The target is the 8-oxo-dGTP pyrophosphatase MutT, a NUDIX family enzyme from Streptomycetaceae.

Target sequence: MLAPEVFAARLPRHVMSACVLVTDPADRILMLHQAHGYPGHPPWWQLPGGLADLDEKPHQTALREAYEESGIELPAAPRLRVVDYRSSVDGWPPVIDFCFDAGRVPTDTPVVLSAEHDRAAWRSHAEWQPHLQPDQRDWFASVWRARTAGVVLHLNDGREL

Starting minibinder: MAERLTPEERRERRARGDTLEELLAKAFHSLFRMPAGSGRSREERATAMREMFRSVYERHRRR

All structures and binding effects described here come from computation, and none was measured.

Round 1 made the binder replacements A27Y and F53D, and predicted affinity decreased. Ala27, in helix 2, had rested against target Tyr38, and Phe53, in helix 3, against target Trp92. The variant could not be placed reliably on the target. Crowding at position 27 or a charge beside the tryptophan could be responsible, and the starting design was kept.

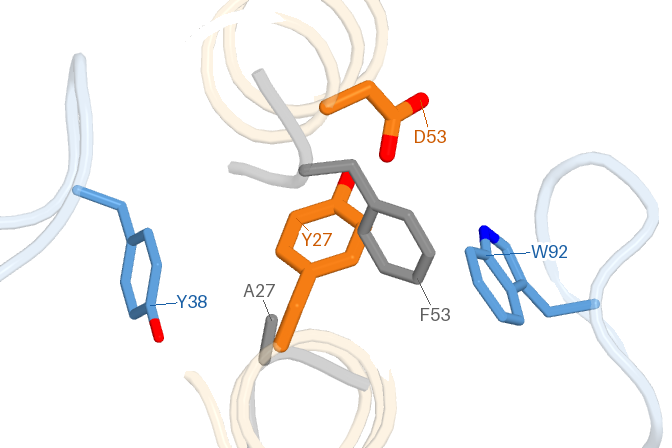
A27Y and F53D near target Tyr38 and Trp92, with old side chains gray, new ones orange and target residues blue. Throughout, dashed lines are the polar contacts of just the one model drawn; a bond that most other predictions lack is treated as absent in the text.

In round 2, M49Y and R59T, both in helix 3, left predicted binding about the same. Tyr49 preserved the methionine's contact with target Trp92 and also reached Val89, while Thr59 gave up the arginine's contact with target His36. The gain and loss may have cancelled, or both may have been minor. Neither replacement was kept.

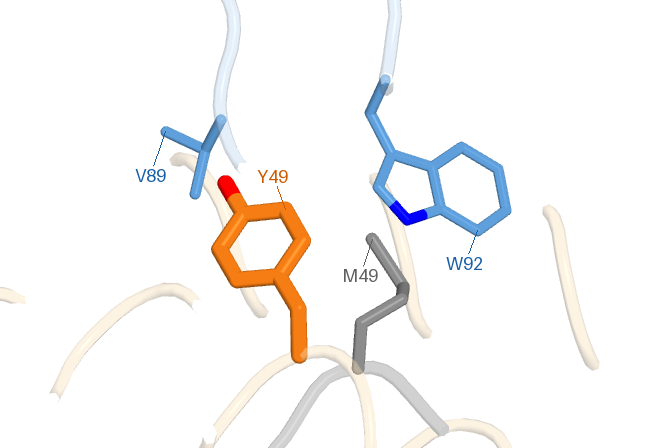
M49Y beside target Val89 and Trp92.

Round 3 combined K26T, S30M and F32Q in helix 2, with little change in predicted affinity. Thr26 lost the lysine's salt bridges to target Glu65, Glu69 and Glu116. Met30 gave up a hydrogen bond to target Gln34 but added His41 to its packing against Tyr38 and Trp44. Gln32 retained a backbone hydrogen bond to target Arg86 and contact with Val95, losing the phenylalanine's packing on Ser17, Arg86 and Asp97. Neither Lys26 nor Phe32 seemed indispensable in this combination, but the starting design stayed.

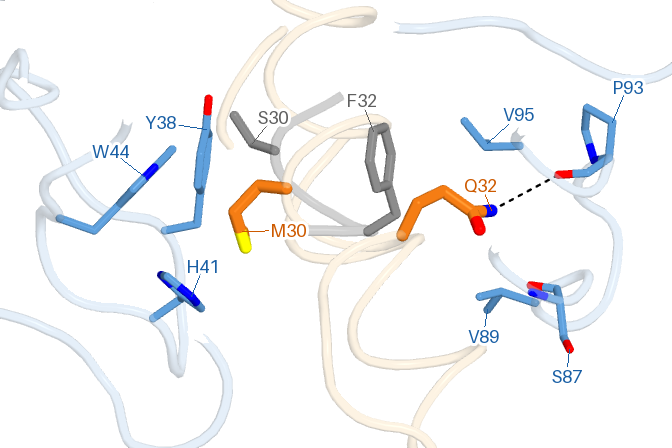
F32Q and S30M among target Tyr38, His41, Trp44 and Val95.

Round 4 brought E8M and R33H, and the design ranked about the same. Glu8, in helix 1, had no stable partner, whereas Arg33, in helix 2, had touched target Cys19 and formed a salt bridge with Asp97. The variant's placement was too uncertain to explain the result, and it was set aside.

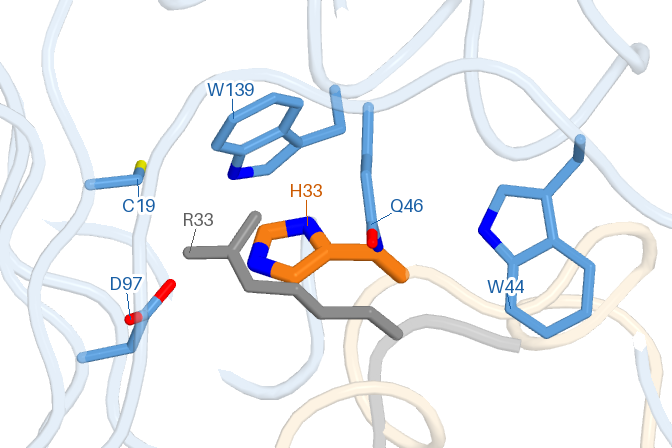
R33H near target Cys19, Asp97 and Trp139.

With S30D and F32H in round 5, predicted binding was stronger. Ser30 had hydrogen-bonded only to target Gln34. Asp30 bonded to Gln34, Tyr38 and Gln46 while still lying against Tyr38 and Trp44. A carboxylate can accept hydrogen bonds from several donors at once, which plausibly suited this cluster of amides and a phenol. His32 kept the phenylalanine's contacts with target Arg86 and Val95, though not those with Ser17 and Asp97. The replacements were not tested separately, and together they became the best design so far.

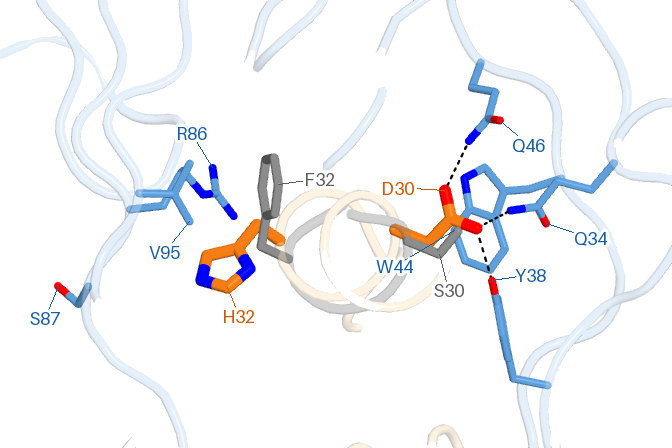
S30D and F32H with target Gln34, Tyr38, Gln46, Arg86 and Val95.

Round 6 added L31M and M52A, and predicted affinity increased. Leu31, in helix 2, had only grazed target Val89, but the flexible, unbranched Met31 settled against target Tyr38 and His41. In helix 3, Ala52 still touched Tyr38 as the methionine had. Shrinking one neighbor of that ring may have made room for the other, although this was not isolated. Both replacements were carried forward.

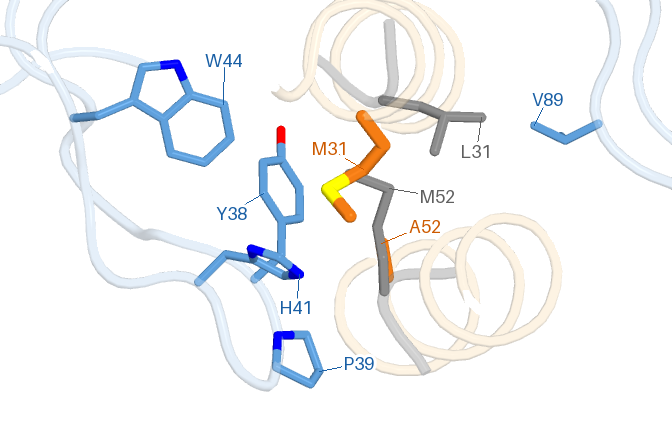
L31M and M52A near target Tyr38, His41 and Val89.

The round 7 pair, R14N and D30V, was predicted to weaken binding. From helix 1, Arg14 had formed salt bridges with target Glu65, Glu68, Glu69 and Glu116, whereas the short, neutral Asn14 only touched Ser114. Val30 stayed against target Tyr38 and Trp44 but could not make the aspartate's side-chain hydrogen bonds. Either loss of polar pairing could account for the result, and the round 6 design remained.

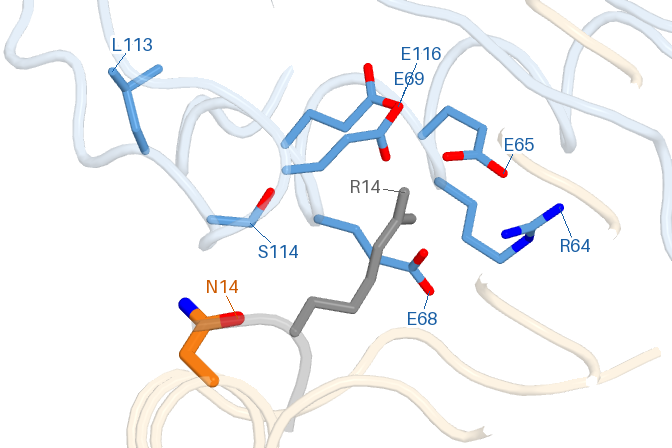
R14N near target Glu65, Glu68, Glu69, Ser114 and Glu116.

Round 8 introduced A48F and R50G in helix 3, and the design ranked worse. Phe48 pressed on target His41, which the alanine had hardly reached, and Gly50 lost the arginine's faint contact with target Trp92. These contacts did not explain the decline, though glycine may have destabilized the helix. The pair was dropped.

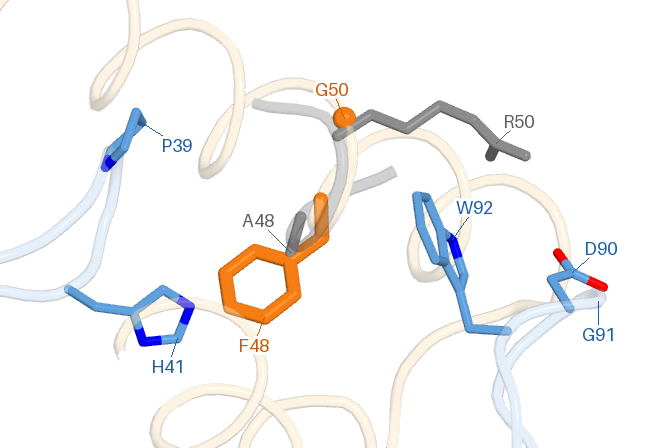
A48F and R50G near target His41 and Trp92.

R10H, alone in round 9, decreased predicted affinity. Arg10, in helix 1, had formed salt bridges with target Asp53 and Glu68, despite lying close to the like charge of Arg64. His10 touched only target Tyr67, and binder Arg14 lost its backbone hydrogen bond to target Ala115. A long, positive side chain apparently helped to seat this helix, and Arg10 was retained.

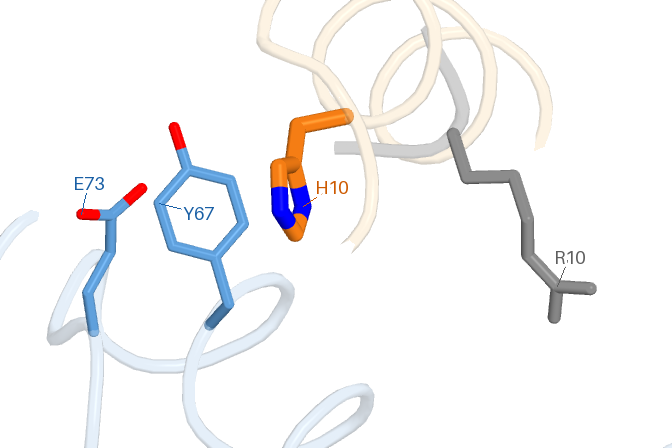
R10H near target Tyr67 and Glu73, with the old binder laid onto the new pose.

In round 10, G17A, K26P and F28W made predicted binding far weaker. Gly17, in the loop after helix 1, had only brushed target Ala115. Lys26 had paired with target Glu69 and the backbone of Gly49, and Phe28 had nestled among target Val15, Leu51, Trp92, Pro93 and Val95. No dependable bound structure emerged. Proline may have disrupted helix 2, or tryptophan may have overfilled the hydrophobic pocket. All three were discarded.

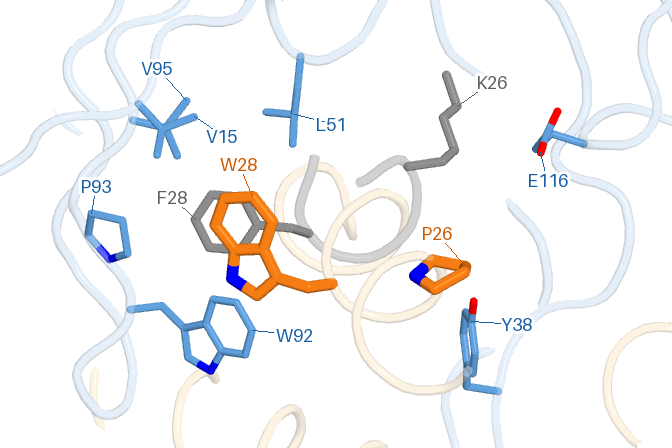
F28W and K26P near target Val15, Leu51, Trp92, Val95 and Glu116.

Round 11 made the single replacement P35L, which was predicted to strengthen binding. Pro35, in helix 2, had lain against target Asp135, while Leu35 only skimmed His41, so its own contacts did not explain the gain. Nearby, binder Arg33 gained packing on target Arg86, albeit between like charges, and binder Met34 reached target Gln133. Removing the proline may have let this stretch of helix settle more favorably. Leu35 joined the best design so far.

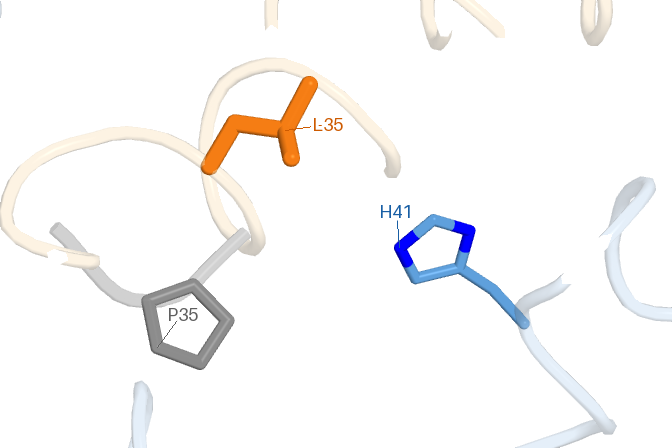
P35L near target His41, with the old binder laid onto the new pose.

After R33M, G37S and R62A in round 12, the design ranked better. Met33 gave up the arginine's salt bridge to target Asp97 but packed on Arg86, Asp97 and Trp139, and kept the backbone hydrogen bond to Arg86. A neutral chain there presumably avoided repulsion from Arg86. In the loop after helix 2, Ser37 hydrogen-bonded to the backbone of target Asp135, where glycine had made only glancing contacts with Asp157 and Arg159. Position 62, in helix 3, had no steady partner before or after. Binder His29 also gained a hydrogen bond to target Ser17. All three replacements were kept, with their separate contributions unresolved.

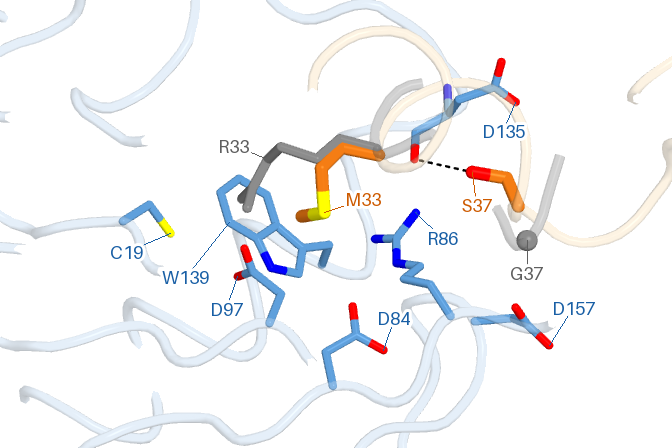
R33M and G37S with target Arg86, Asp97, Asp135 and Trp139.

Round 13 tried P7V and E8D in helix 1, and predicted affinity decreased. Val7 lay against target Tyr67 as the proline had, and Asp8 hydrogen-bonded to that tyrosine, which the glutamate had scarcely touched. The contacts offered no clear reason for the decline, and the round 12 design stayed.

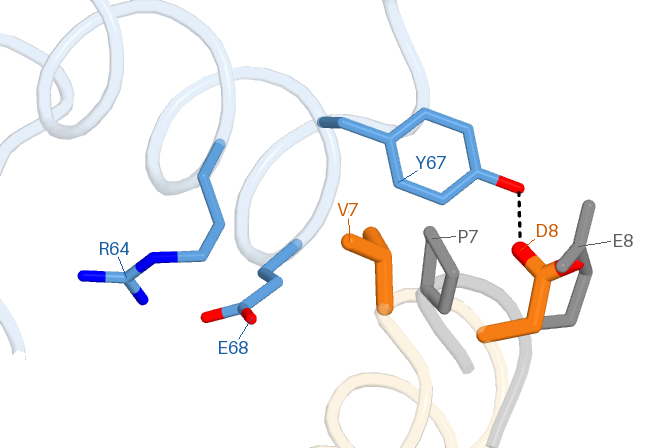
P7V and E8D near target Arg64, Tyr67 and Glu68.

With R14G and A46I in round 14, the design ranked far worse. Gly14 lost all of the arginine's salt bridges to the target's glutamates, and binder Arg10 lost its bridge to target Asp53. Ile46, in helix 3, touched target Asp90 just as the alanine had. Together with round 7, this pointed to Arg14 as an anchor, though it was never replaced alone and glycine may also have loosened the helix. Neither change was kept.

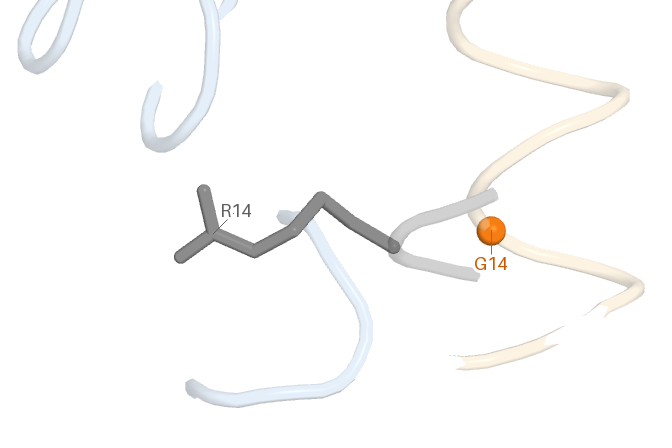
R14G, with the old binder laid onto the new pose and no target residue close enough to draw.

Round 15 combined R10Y, M31Y and H32D, and predicted binding was much weaker. The changes removed the charge that had paired with target Asp53 and Glu68, put a rigid ring where Met31 had fitted against target Tyr38 and His41, and put an acid where His32 had met target Arg86, Pro94 and Val95. The variant's position on the target was uncertain, so the cause remained open, although round 9 suggested that losing Arg10 contributed. It was set aside.

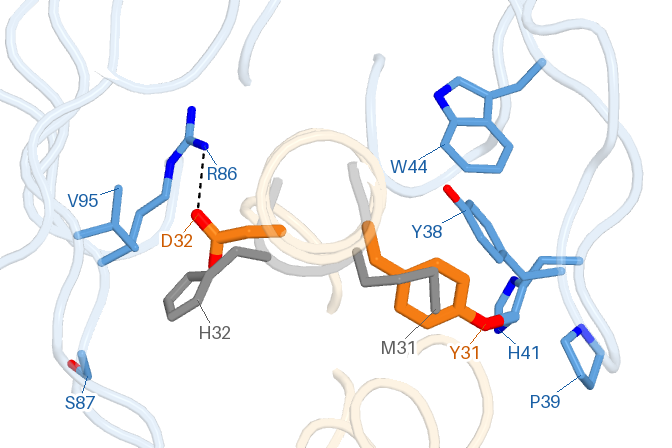
H32D and M31Y near target Tyr38, His41, Arg86 and Val95.

K26Q, H32S and A36R, all in helix 2, were predicted to weaken binding in round 16. Gln26 touched target Glu116 but lost the lysine's bonds to Gln46, Gly49 and Glu69. Ser32 made a backbone hydrogen bond to target Arg86 without the histidine's packing. Arg36 reached target Asp84 for a salt bridge and packed on Trp139 and Asp157, but brought a positive charge beside Arg86, which the alanine had simply touched. Binder His29 also lost its hydrogen bonds to target Ser17 and Asp97. The new contacts apparently did not repay these losses, and the set was dropped.

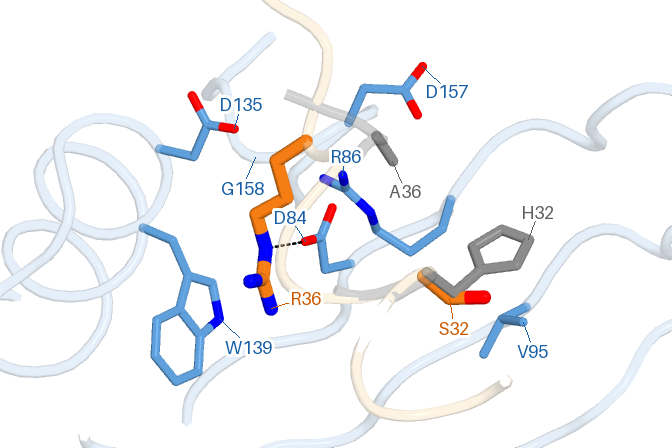
A36R and H32S near target Asp84, Arg86, Val95 and Trp139.

Round 17 made only R16Q, and the design ranked worse. Arg16, in helix 1, had just grazed target Ala115, and Gln16 had no lasting contact. Binder Asp18 now sat against the like-charged target Glu116, so removing a positive charge near this acidic surface may have been unfavorable. Arg16 stayed.

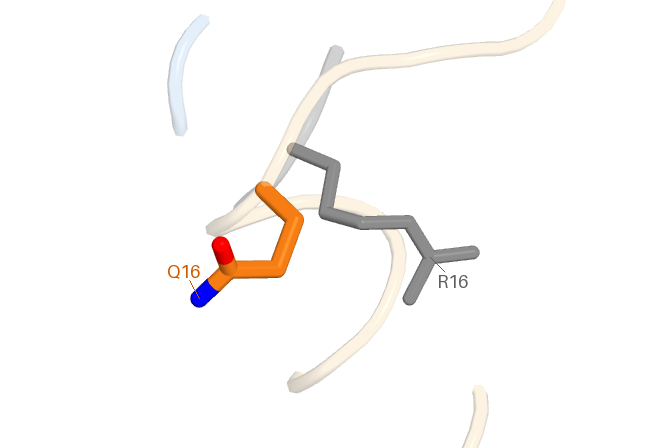
R16Q, with no target residue close enough to draw.

In round 18, R11K, A27R and F28L decreased predicted affinity. Arg11, in helix 1, had hydrogen-bonded to the backbones of target Tyr67, Glu68 and Val112. Lys11, with the same charge but no guanidinium group, held none of these bonds. Leu28 touched only target Trp92, leaving much of the phenylalanine's pocket unfilled. Arg27 kept contact with target Tyr38 and gained a salt bridge to Glu116, which apparently did not compensate. None was carried forward.

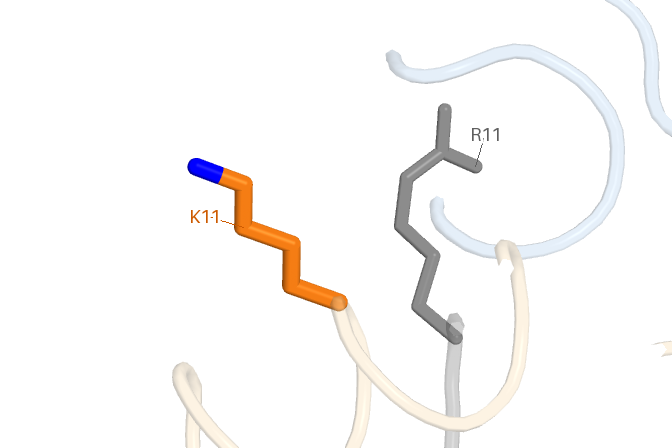
R11K, with the old binder laid onto the new pose and no target residue close enough to draw.

The best design overall came from round 12 and carried S30D, L31M, F32H, R33M, P35L, G37S, M52A and R62A. It ranked far better than the start, and its interface was modelled with confidence.

Final sequence: MAERLTPEERRERRARGDTLEELLAKAFHDMHMMLASSGRSREERATAMREAFRSVYERHRAR

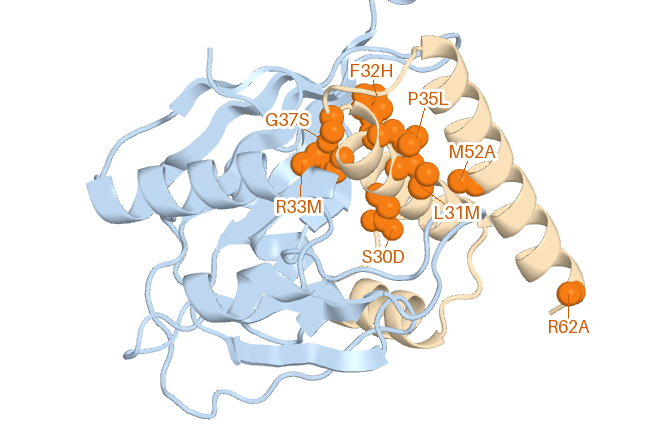
The final complex, with the target pale blue, the binder pale orange and side chains that differ from the start as orange spheres.

For this target, the predictions favored arginines on binder helix 1: Arg10 toward target Asp53 and Glu68, Arg14 in the glutamate cluster and, less certainly, Arg11 against the target's backbone. On helix 2 they favored Phe28 in the hydrophobic pocket, with His29 bonding to target Ser17 and Asp97. Around target Tyr38 they favored a hydrogen-bond acceptor at binder position 30, a flexible methionine at 31 and small side chains at 27 and 52. Near target Arg86, the preferred choices were histidine at 32 and neutral methionine at 33, followed by leucine rather than proline at 35 and serine at 37. Helix 3 covered target Trp92 with Met49 and Phe53.

The predictions disfavored removing the helix 1 arginines, resizing Phe28, and putting proline or glycine within the helices. Added salt bridges or hydrogen bonds did not by themselves ensure a better rank. Only the preferences at positions 10, 16 and 35 rested on single replacements, and the others were inferred from combined changes or modelled contacts.